# A nanobody on the helices of lactoylglutathione lyase

The starting design is a nanobody modelled against two helices and a neighbouring loop of its target, a bacterial lactoylglutathione lyase.

Target sequence: MIHHVSVGTNDVDRARAFYDPLMALLGYRNVRDYPHSLDYGVTDVVFCVETPVNGERASAGNGVHICFEAADRETVREFYRLALKLGGTDEGAPGTRPNYDAHYYGAFVRDPDGNKIEAVTFVAK

Starting nanobody: DVQLVESGGGLVQPGGSLRLSCAASESISKFKIMAWYRQGPGEQRELVAVILKDGSAFYADSVKGRFTISRDNAKNMVYLLMSNLRPEDTAVYYCNRIGYTPWGQGTQVTVSS

Here is the predicted structure of the unmutated complex.
């Protein structure tokens, strides 16, 4: 199992304004209070957002995305709508995608740094 | 730097109500996001509610249907109306403009019989 994933940001305060509400919607919180990173989880850190250690500009990897589990379809819809209001960009509206899985319901956005993220549920309704 | 001062906490019985207030030292009308957080005993601070500039509000699952966040730009105030309070709502409550690292002193809410 993957222990945690990290993505880069060029502005931690802007990223906090985007991720704190979205992570809370998904049931996560920032579990460490570091000034240069966001570290989300329930008990242990599972998702981080931080400035690159080499001091160069953060970039999103082409073809990379991070998928979060959501409790139900309404949470997927709330994730998408809230992310767009918080400065994210549309990469795929909430919906089924039968080519993926019969029970799939998910949505895609990019964060303000260009990182692609997804919320998904496989719970019917 | 904006200063945010929380007030309105106190001791309340389960099922009771409180309204928390957050006074800002400067105009909040330009702020895209204002939030309430809380920190229970031995816990990390967690987001409770968010209100956007357009008045849209979002809530942590644990408080949906019981708490209402609002803002009054003319008075430079943000409010959290808490109803049907439970012992697990016991915490220090903080108002914050998301993206700030400085926290105020907060206001204590204690829900106990």
């Amino acid at each position: 199992m993957i222990h945690h994933v990290s993505v880069g940001t060029n502005d931690v305060d802007r990223a906090r304004a985007f991720y704190d509400p979205l992570m809370a919607l998904l049931g996560y919180r920032n579990v460490r209070d570091y000034p240069h990173s966001l570290d989300y989880g329930v008990t242990d850190v599972v998702f981080c957002v931080e400035t690159p250690v080499n001091g160069e500009r953060a970039s999103a990897g082409n073809g990379v995305h991070i998928c979060f589990e959501a409790a139900d379809r309404e949470t997927v819809r709330e994730f998408y709508r809230l992310a767009l209001k918080l400065g994210g960009t549309d990469e795929g509206a909430p919906g089924t995608r039968p080519n993926y899985d019969a029970h799939y319901y998910g949505a895609f956005v990019r964060d303000p740094d260009g990182n692609k993220i997804e919320a998904v549920t496989f719970v019917a309704k | 730097d904006v200063q945010l001062v929380e007030s309105g906490g106190g001791l309340v019985q389960p099922g009771g109500s409180l309204r928390l207030s957050c006074a800002a030292s400067e105009s909040i009308s330009k702020f895209k996001i204002m939030a309430w957080y809380r920190q229970g005993p031995g816990e990390q601070r967690e987001l409770v509610a968010v209100i956007l500039k357009d008045g849209s509000a979002f809530y942590a699952d644990s408080v949906k249907g019981r708490f209402t966040i609002s803002r009054d730009n003319a008075k430079n105030m943000v409010y959290l109306l808490m109803s049907n309070l439970r012992p697990e709502d016991t915490a220090v409550y903080y108002c914050n403009r998301i993206g700030y690292t400085p926290w105020g002193q907060g206001t204590q809410v204690t829900v106990s019989s």

Residues are numbered sequentially along each chain, not by an antibody scheme. All structures and outcomes here come from computation, not from experiment.

On one target helix, the binder's Ile98 rests against Arg16, Ala17 and Pro21, its Val50 against Pro21 and its Leu47 against Ala24, while its Tyr37 hydrogen-bonds to Asp20. On the other, binder residues Leu52, Asp54 and Ser56 gather around Lys85, Phe58 meets Leu82, and Lys64 pairs with Glu78. At the target loop, the binder's Gln44 touches Val31 and its Glu46 forms a salt bridge with Arg29.

Each candidate carries one mutation in the binder and is compared with the incumbent, the best design so far.

## CDR3 and the first half of CDR2

G99Y puts a large aromatic side chain on CDR3, where glycine only grazes the target's Asp13 and Arg16. The candidate comes out far behind in the prediction, with no reliable binding pose. There may be little room here, or the loop may need a backbone shape that glycine adopts most easily.

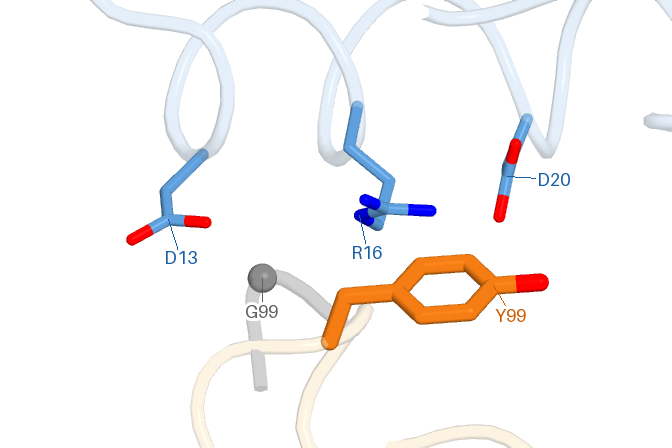
G99Y overlaid on the incumbent's pose, with the old side chain in gray, the new one in orange and target residues Asp13, Arg16 and Asp20 in blue. Throughout, dashed lines are the polar contacts of just the one model drawn; some don't hold up in repeat predictions, and the text doesn't count them.

L52G removes a CDR2 side chain that lies against the target's Lys85. Predicted affinity falls sharply, and the nanobody cannot be placed with confidence. Leucine probably supplies useful nonpolar surface against the hydrocarbon part of the lysine, which glycine cannot replace.

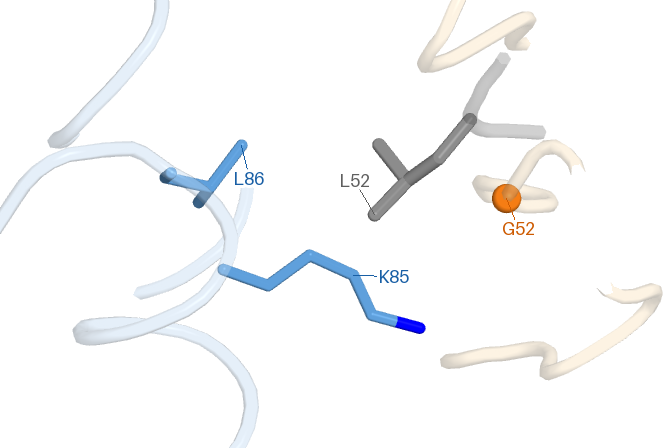
L52G beside the target's Lys85 and Leu86.

V50Y enlarges the residue that sits on the target's Pro21. The modelled interaction gets much weaker, and no dependable pose emerges. A site suited to compact valine is likely too tight for a tyrosine ring.

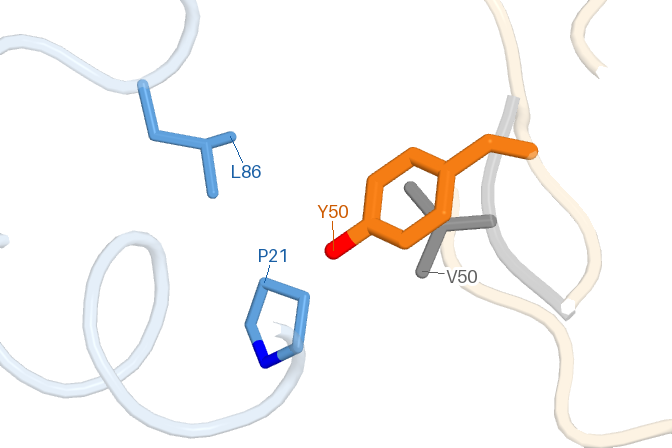
V50Y near the target's Pro21 and Leu86.

V50P offers proline for that same contact with Pro21. This candidate scores about level with the incumbent, which stays. Pro50 keeps the contact, although the hydrogen bond from the binder's Tyr37 to Asp20 disappears. A small nonpolar side chain seems sufficient here.

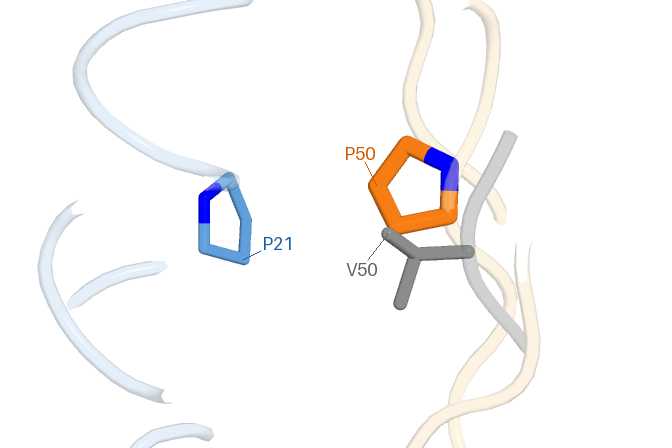
V50P against the target's Pro21.

Back in CDR3, G99M places a flexible side chain where glycine skims the target's Asp13 and Arg16. It is predicted to weaken binding greatly, leaving the pose uncertain. Since methionine fares like tyrosine, the trouble is probably added bulk or the loss of glycine's backbone freedom.

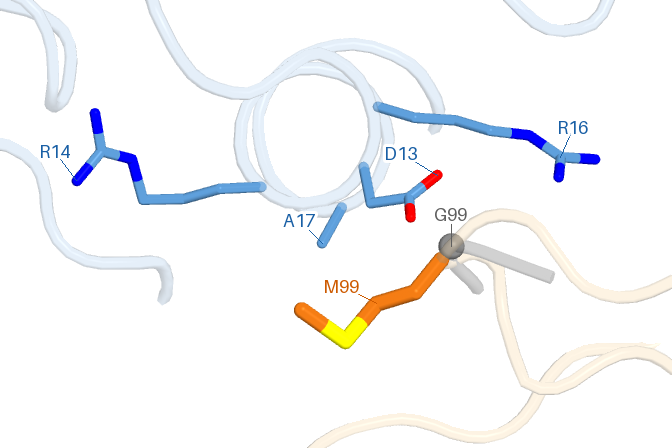
G99M among the target's Asp13, Arg14, Arg16 and Ala17.

## CDR1 and the gap between the helices

I33L reshapes a CDR1 side chain that only just reaches the target's Ala17 and Leu86. The prediction is essentially unchanged, and Ile33 is retained. Leu33 does pack against both residues, but this closer contact brings no evident benefit, perhaps because the two isomers offer such similar nonpolar surface.

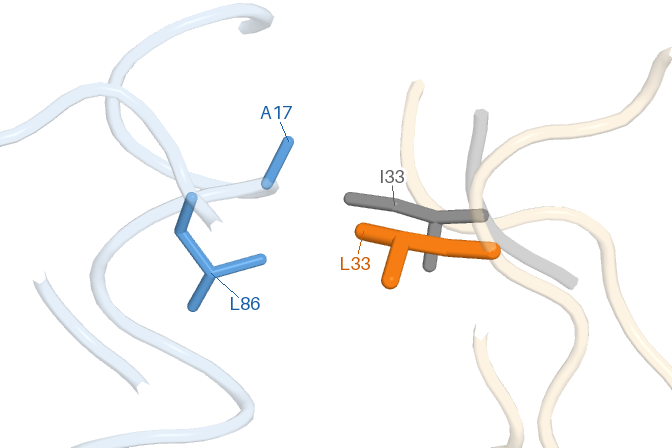
I33L with the target's Ala17 and Leu86.

## CDR2 along the Lys85 helix

D54K reverses the charge of a residue that forms a salt bridge with the target's Lys85. The candidate scores far below the incumbent and has no trustworthy pose. The likely cause is that an attractive pair has become two positive charges side by side.

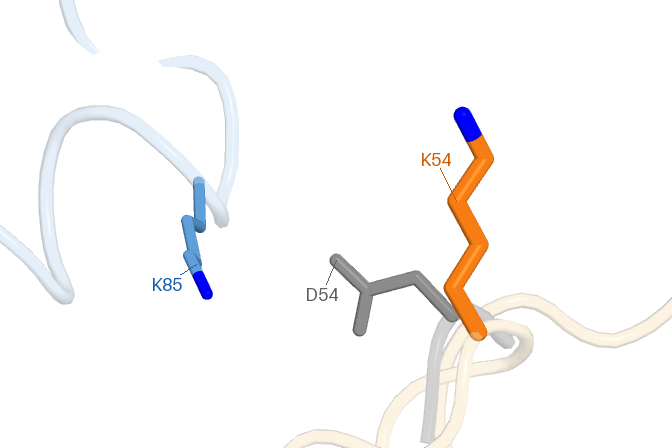
D54K overlaid on the incumbent's pose, next to the target's Lys85.

F58M exchanges the ring resting on the target's Leu82 for a flexible chain. Predicted affinity drops steeply, and the model cannot settle on a placement. Methionine is also hydrophobic, so the flat, rigid shape of phenylalanine may be what matters.

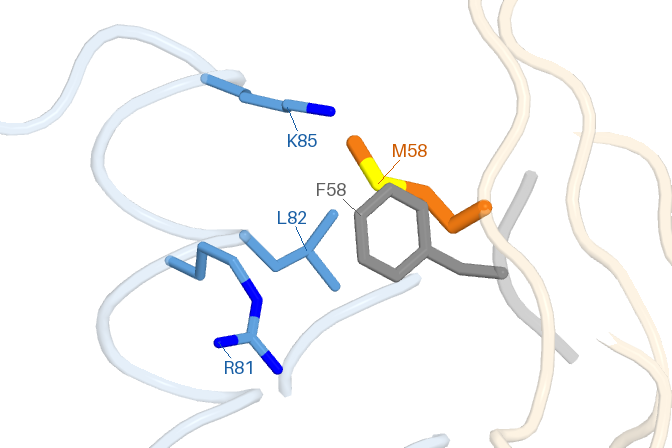
F58M near the target's Arg81, Leu82 and Lys85.

D54Y replaces the acidic partner of the target's Lys85 with a neutral aromatic residue. It comes out well behind in the prediction, again without a credible pose. Both replacements at this position remove the carboxylate, which suggests that the salt bridge is important.

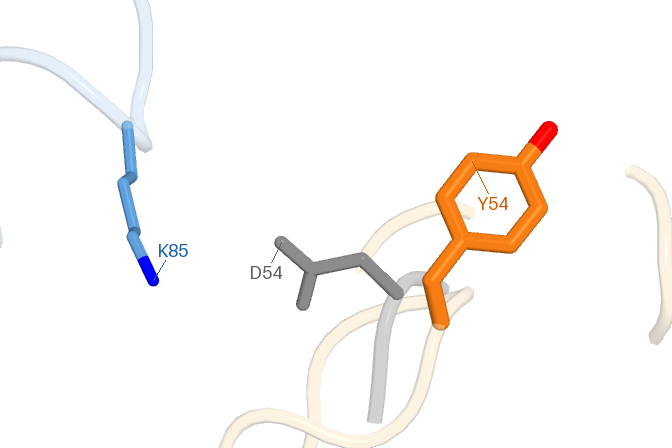
D54Y overlaid on the incumbent's pose, beside the target's Lys85.

S56E lengthens and charges a residue that hydrogen-bonds to the target's Lys85. The modelled interaction gets stronger, and this candidate becomes the incumbent. Glu56 forms salt bridges with both Arg81 and Lys85. These basic residues lie one helical turn apart on the same face, and glutamate appears to have the reach and charge to engage them together.

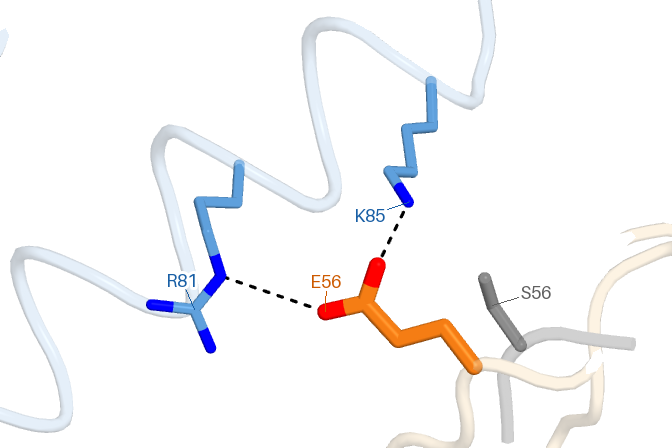
S56E with the target's Arg81 and Lys85.

With Glu56 carried forward, L52Y puts a phenol ring in place of the leucine lying on the target's Lys85. The candidate scores far below the new incumbent, and its pose is unresolved. One possibility is that the polar hydroxyl fits poorly near the target's Leu82 and Leu86, though there are no dependable contacts to confirm this.

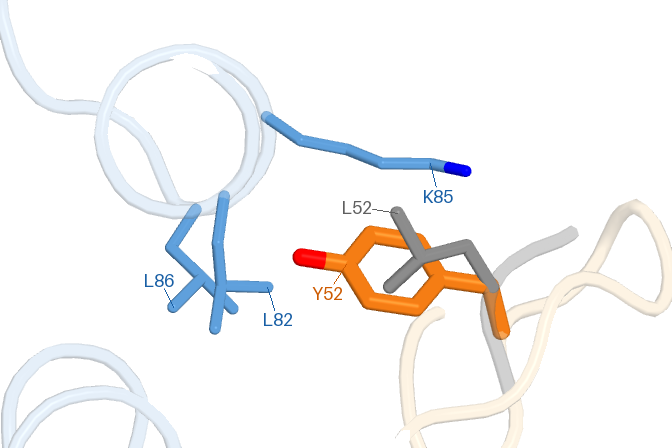
L52Y near the target's Leu82, Lys85 and Leu86.

F58Y adds a hydroxyl to a ring that now touches the target's Glu78 and Leu82. Predicted affinity holds about steady, so Phe58 stays. Tyr58 preserves these contacts and also reaches Leu25, suggesting that the shared ring does the work and the hydroxyl is merely tolerated.

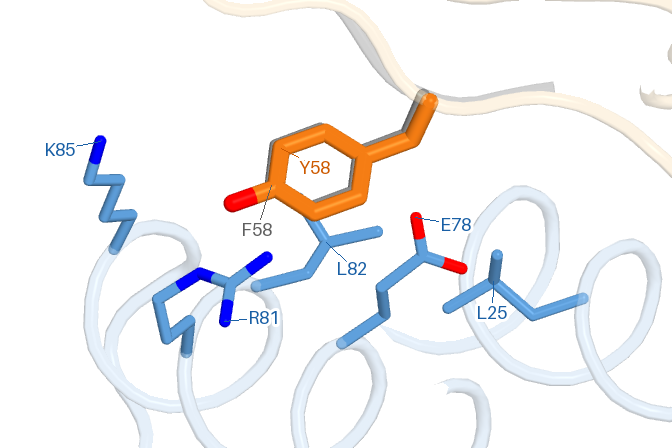
F58Y among the target's Leu25, Glu78, Arg81, Leu82 and Lys85.

F58W sets a larger, fused ring at the same site on Glu78 and Leu82. The mutation is predicted to weaken binding substantially. Trp58 leaves those target residues for Ala24, while the binder's Lys64 loses its salt bridge to Glu78 and its Glu46 loses contact with Arg29. The extra bulk seems to shift how the nanobody sits.

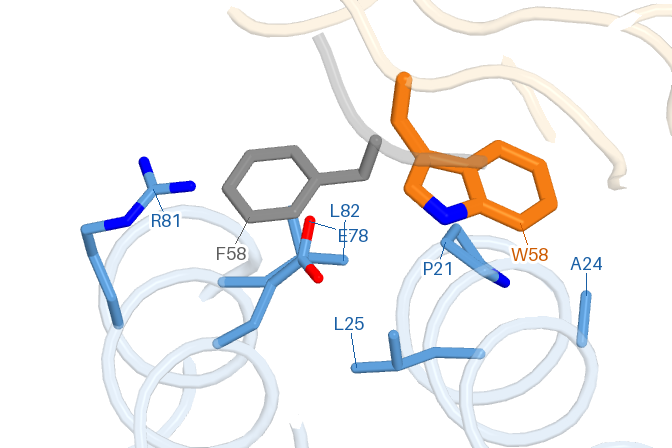
F58W with the target's Pro21, Ala24, Leu25, Glu78, Arg81 and Leu82.

## Nonpolar contacts on both helices

I98Y changes the CDR3 residue that covers the target's Ala17 and Pro21. The modelled interaction becomes far weaker, with no convincing arrangement of the complex. These small target residues probably suit a compact aliphatic partner better than a long ring with a polar tip.

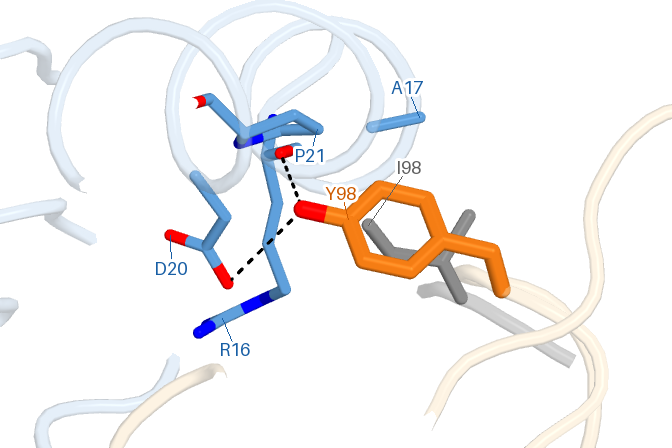
I98Y near the target's Arg16, Ala17, Asp20 and Pro21.

L52F substitutes phenylalanine for the leucine against the target's Lys85. Predicted affinity rises sharply, and the candidate takes over as incumbent, carrying both Phe52 and Glu56. The ring packs against Leu82 and Leu86 as well as Lys85. Elsewhere, the binder's Lys32 gains a hydrogen bond to the Lys85 backbone, its Glu43 a salt bridge with Arg29, and its Gln44 a contact with Asp33. Broader nonpolar coverage probably seats the whole nanobody better. The contrast with L52Y points to the hydroxyl, not ring size, as tyrosine's problem.

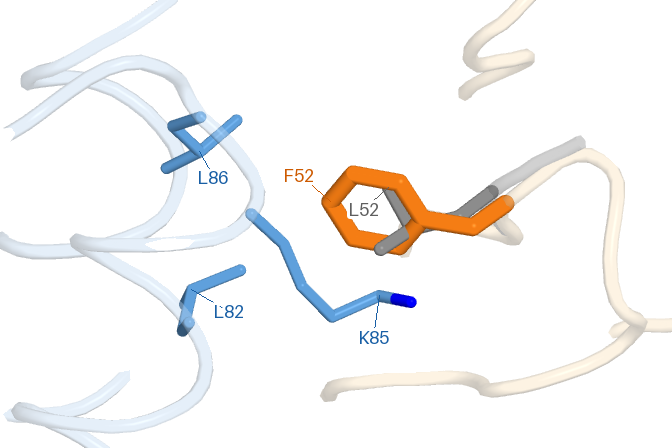
L52F against the target's Leu82, Lys85 and Leu86.

In this background, F58M replaces a ring that contacts the target's Glu78, Arg81, Leu82 and Lys85. The candidate comes out far behind in the prediction. Met58 keeps Leu82 but otherwise turns toward Pro21, Ala24 and Leu25. The binder also loses the contacts of Glu43 and Glu46 with Arg29, and of Gln44 with Asp33. The ring therefore seems to help set the orientation of the wider interface.

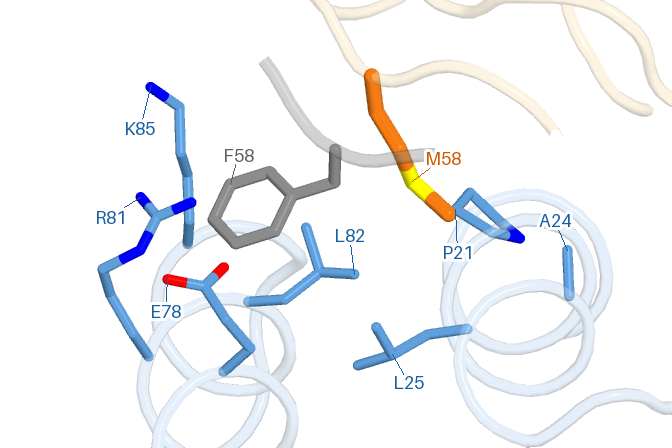
F58M with the target's Pro21, Ala24, Leu25, Glu78, Arg81, Leu82 and Lys85.

## The whole interface

The best design is L52F/S56E, which comes out far ahead of the start in the prediction and has a confidently modelled interface.

Final nanobody: DVQLVESGGGLVQPGGSLRLSCAASESISKFKIMAWYRQGPGEQRELVAVIFKDGEAFYADSVKGRFTISRDNAKNMVYLLMSNLRPEDTAVYYCNRIGYTPWGQGTQVTVSS

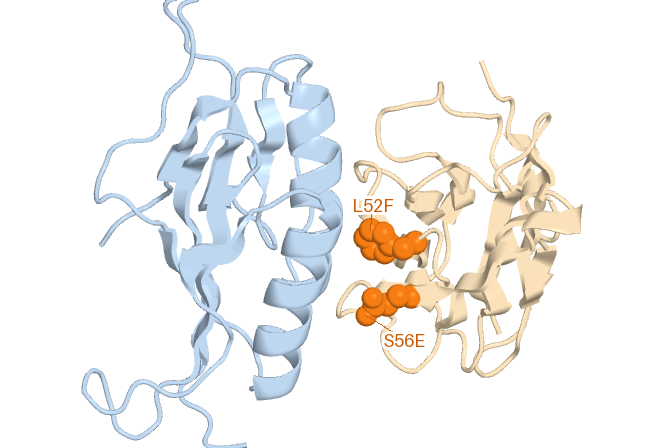
The final complex, with the target in pale blue, the binder in pale orange and the mutated side chains as orange spheres.

The predictions favor a binder that meets the target's Lys85 helix with both rings and acids. Phenylalanine at binder position 52 covers Leu82, Lys85 and Leu86, and phenylalanine at 58 lies along the same helix, with tyrosine a comparable option at 58. The binder's Asp54 and Glu56 supply negative charge for Lys85, and Glu56 also engages Arg81.

Against the target's Ala17 and Pro21, the predictions favor compact nonpolar residues: isoleucine at binder position 98, valine or proline at 50, and isoleucine or leucine at 33, with glycine kept at 99. Framework contacts with the target's Asp20, Ala24, Glu78 and Arg29 loop complete the modelled interface, though no mutation tests them directly.

By these predictions, the changes to avoid are bulk at 50, 98 or 99, loss of the acid at 54, glycine or tyrosine at 52, and methionine or tryptophan at 58.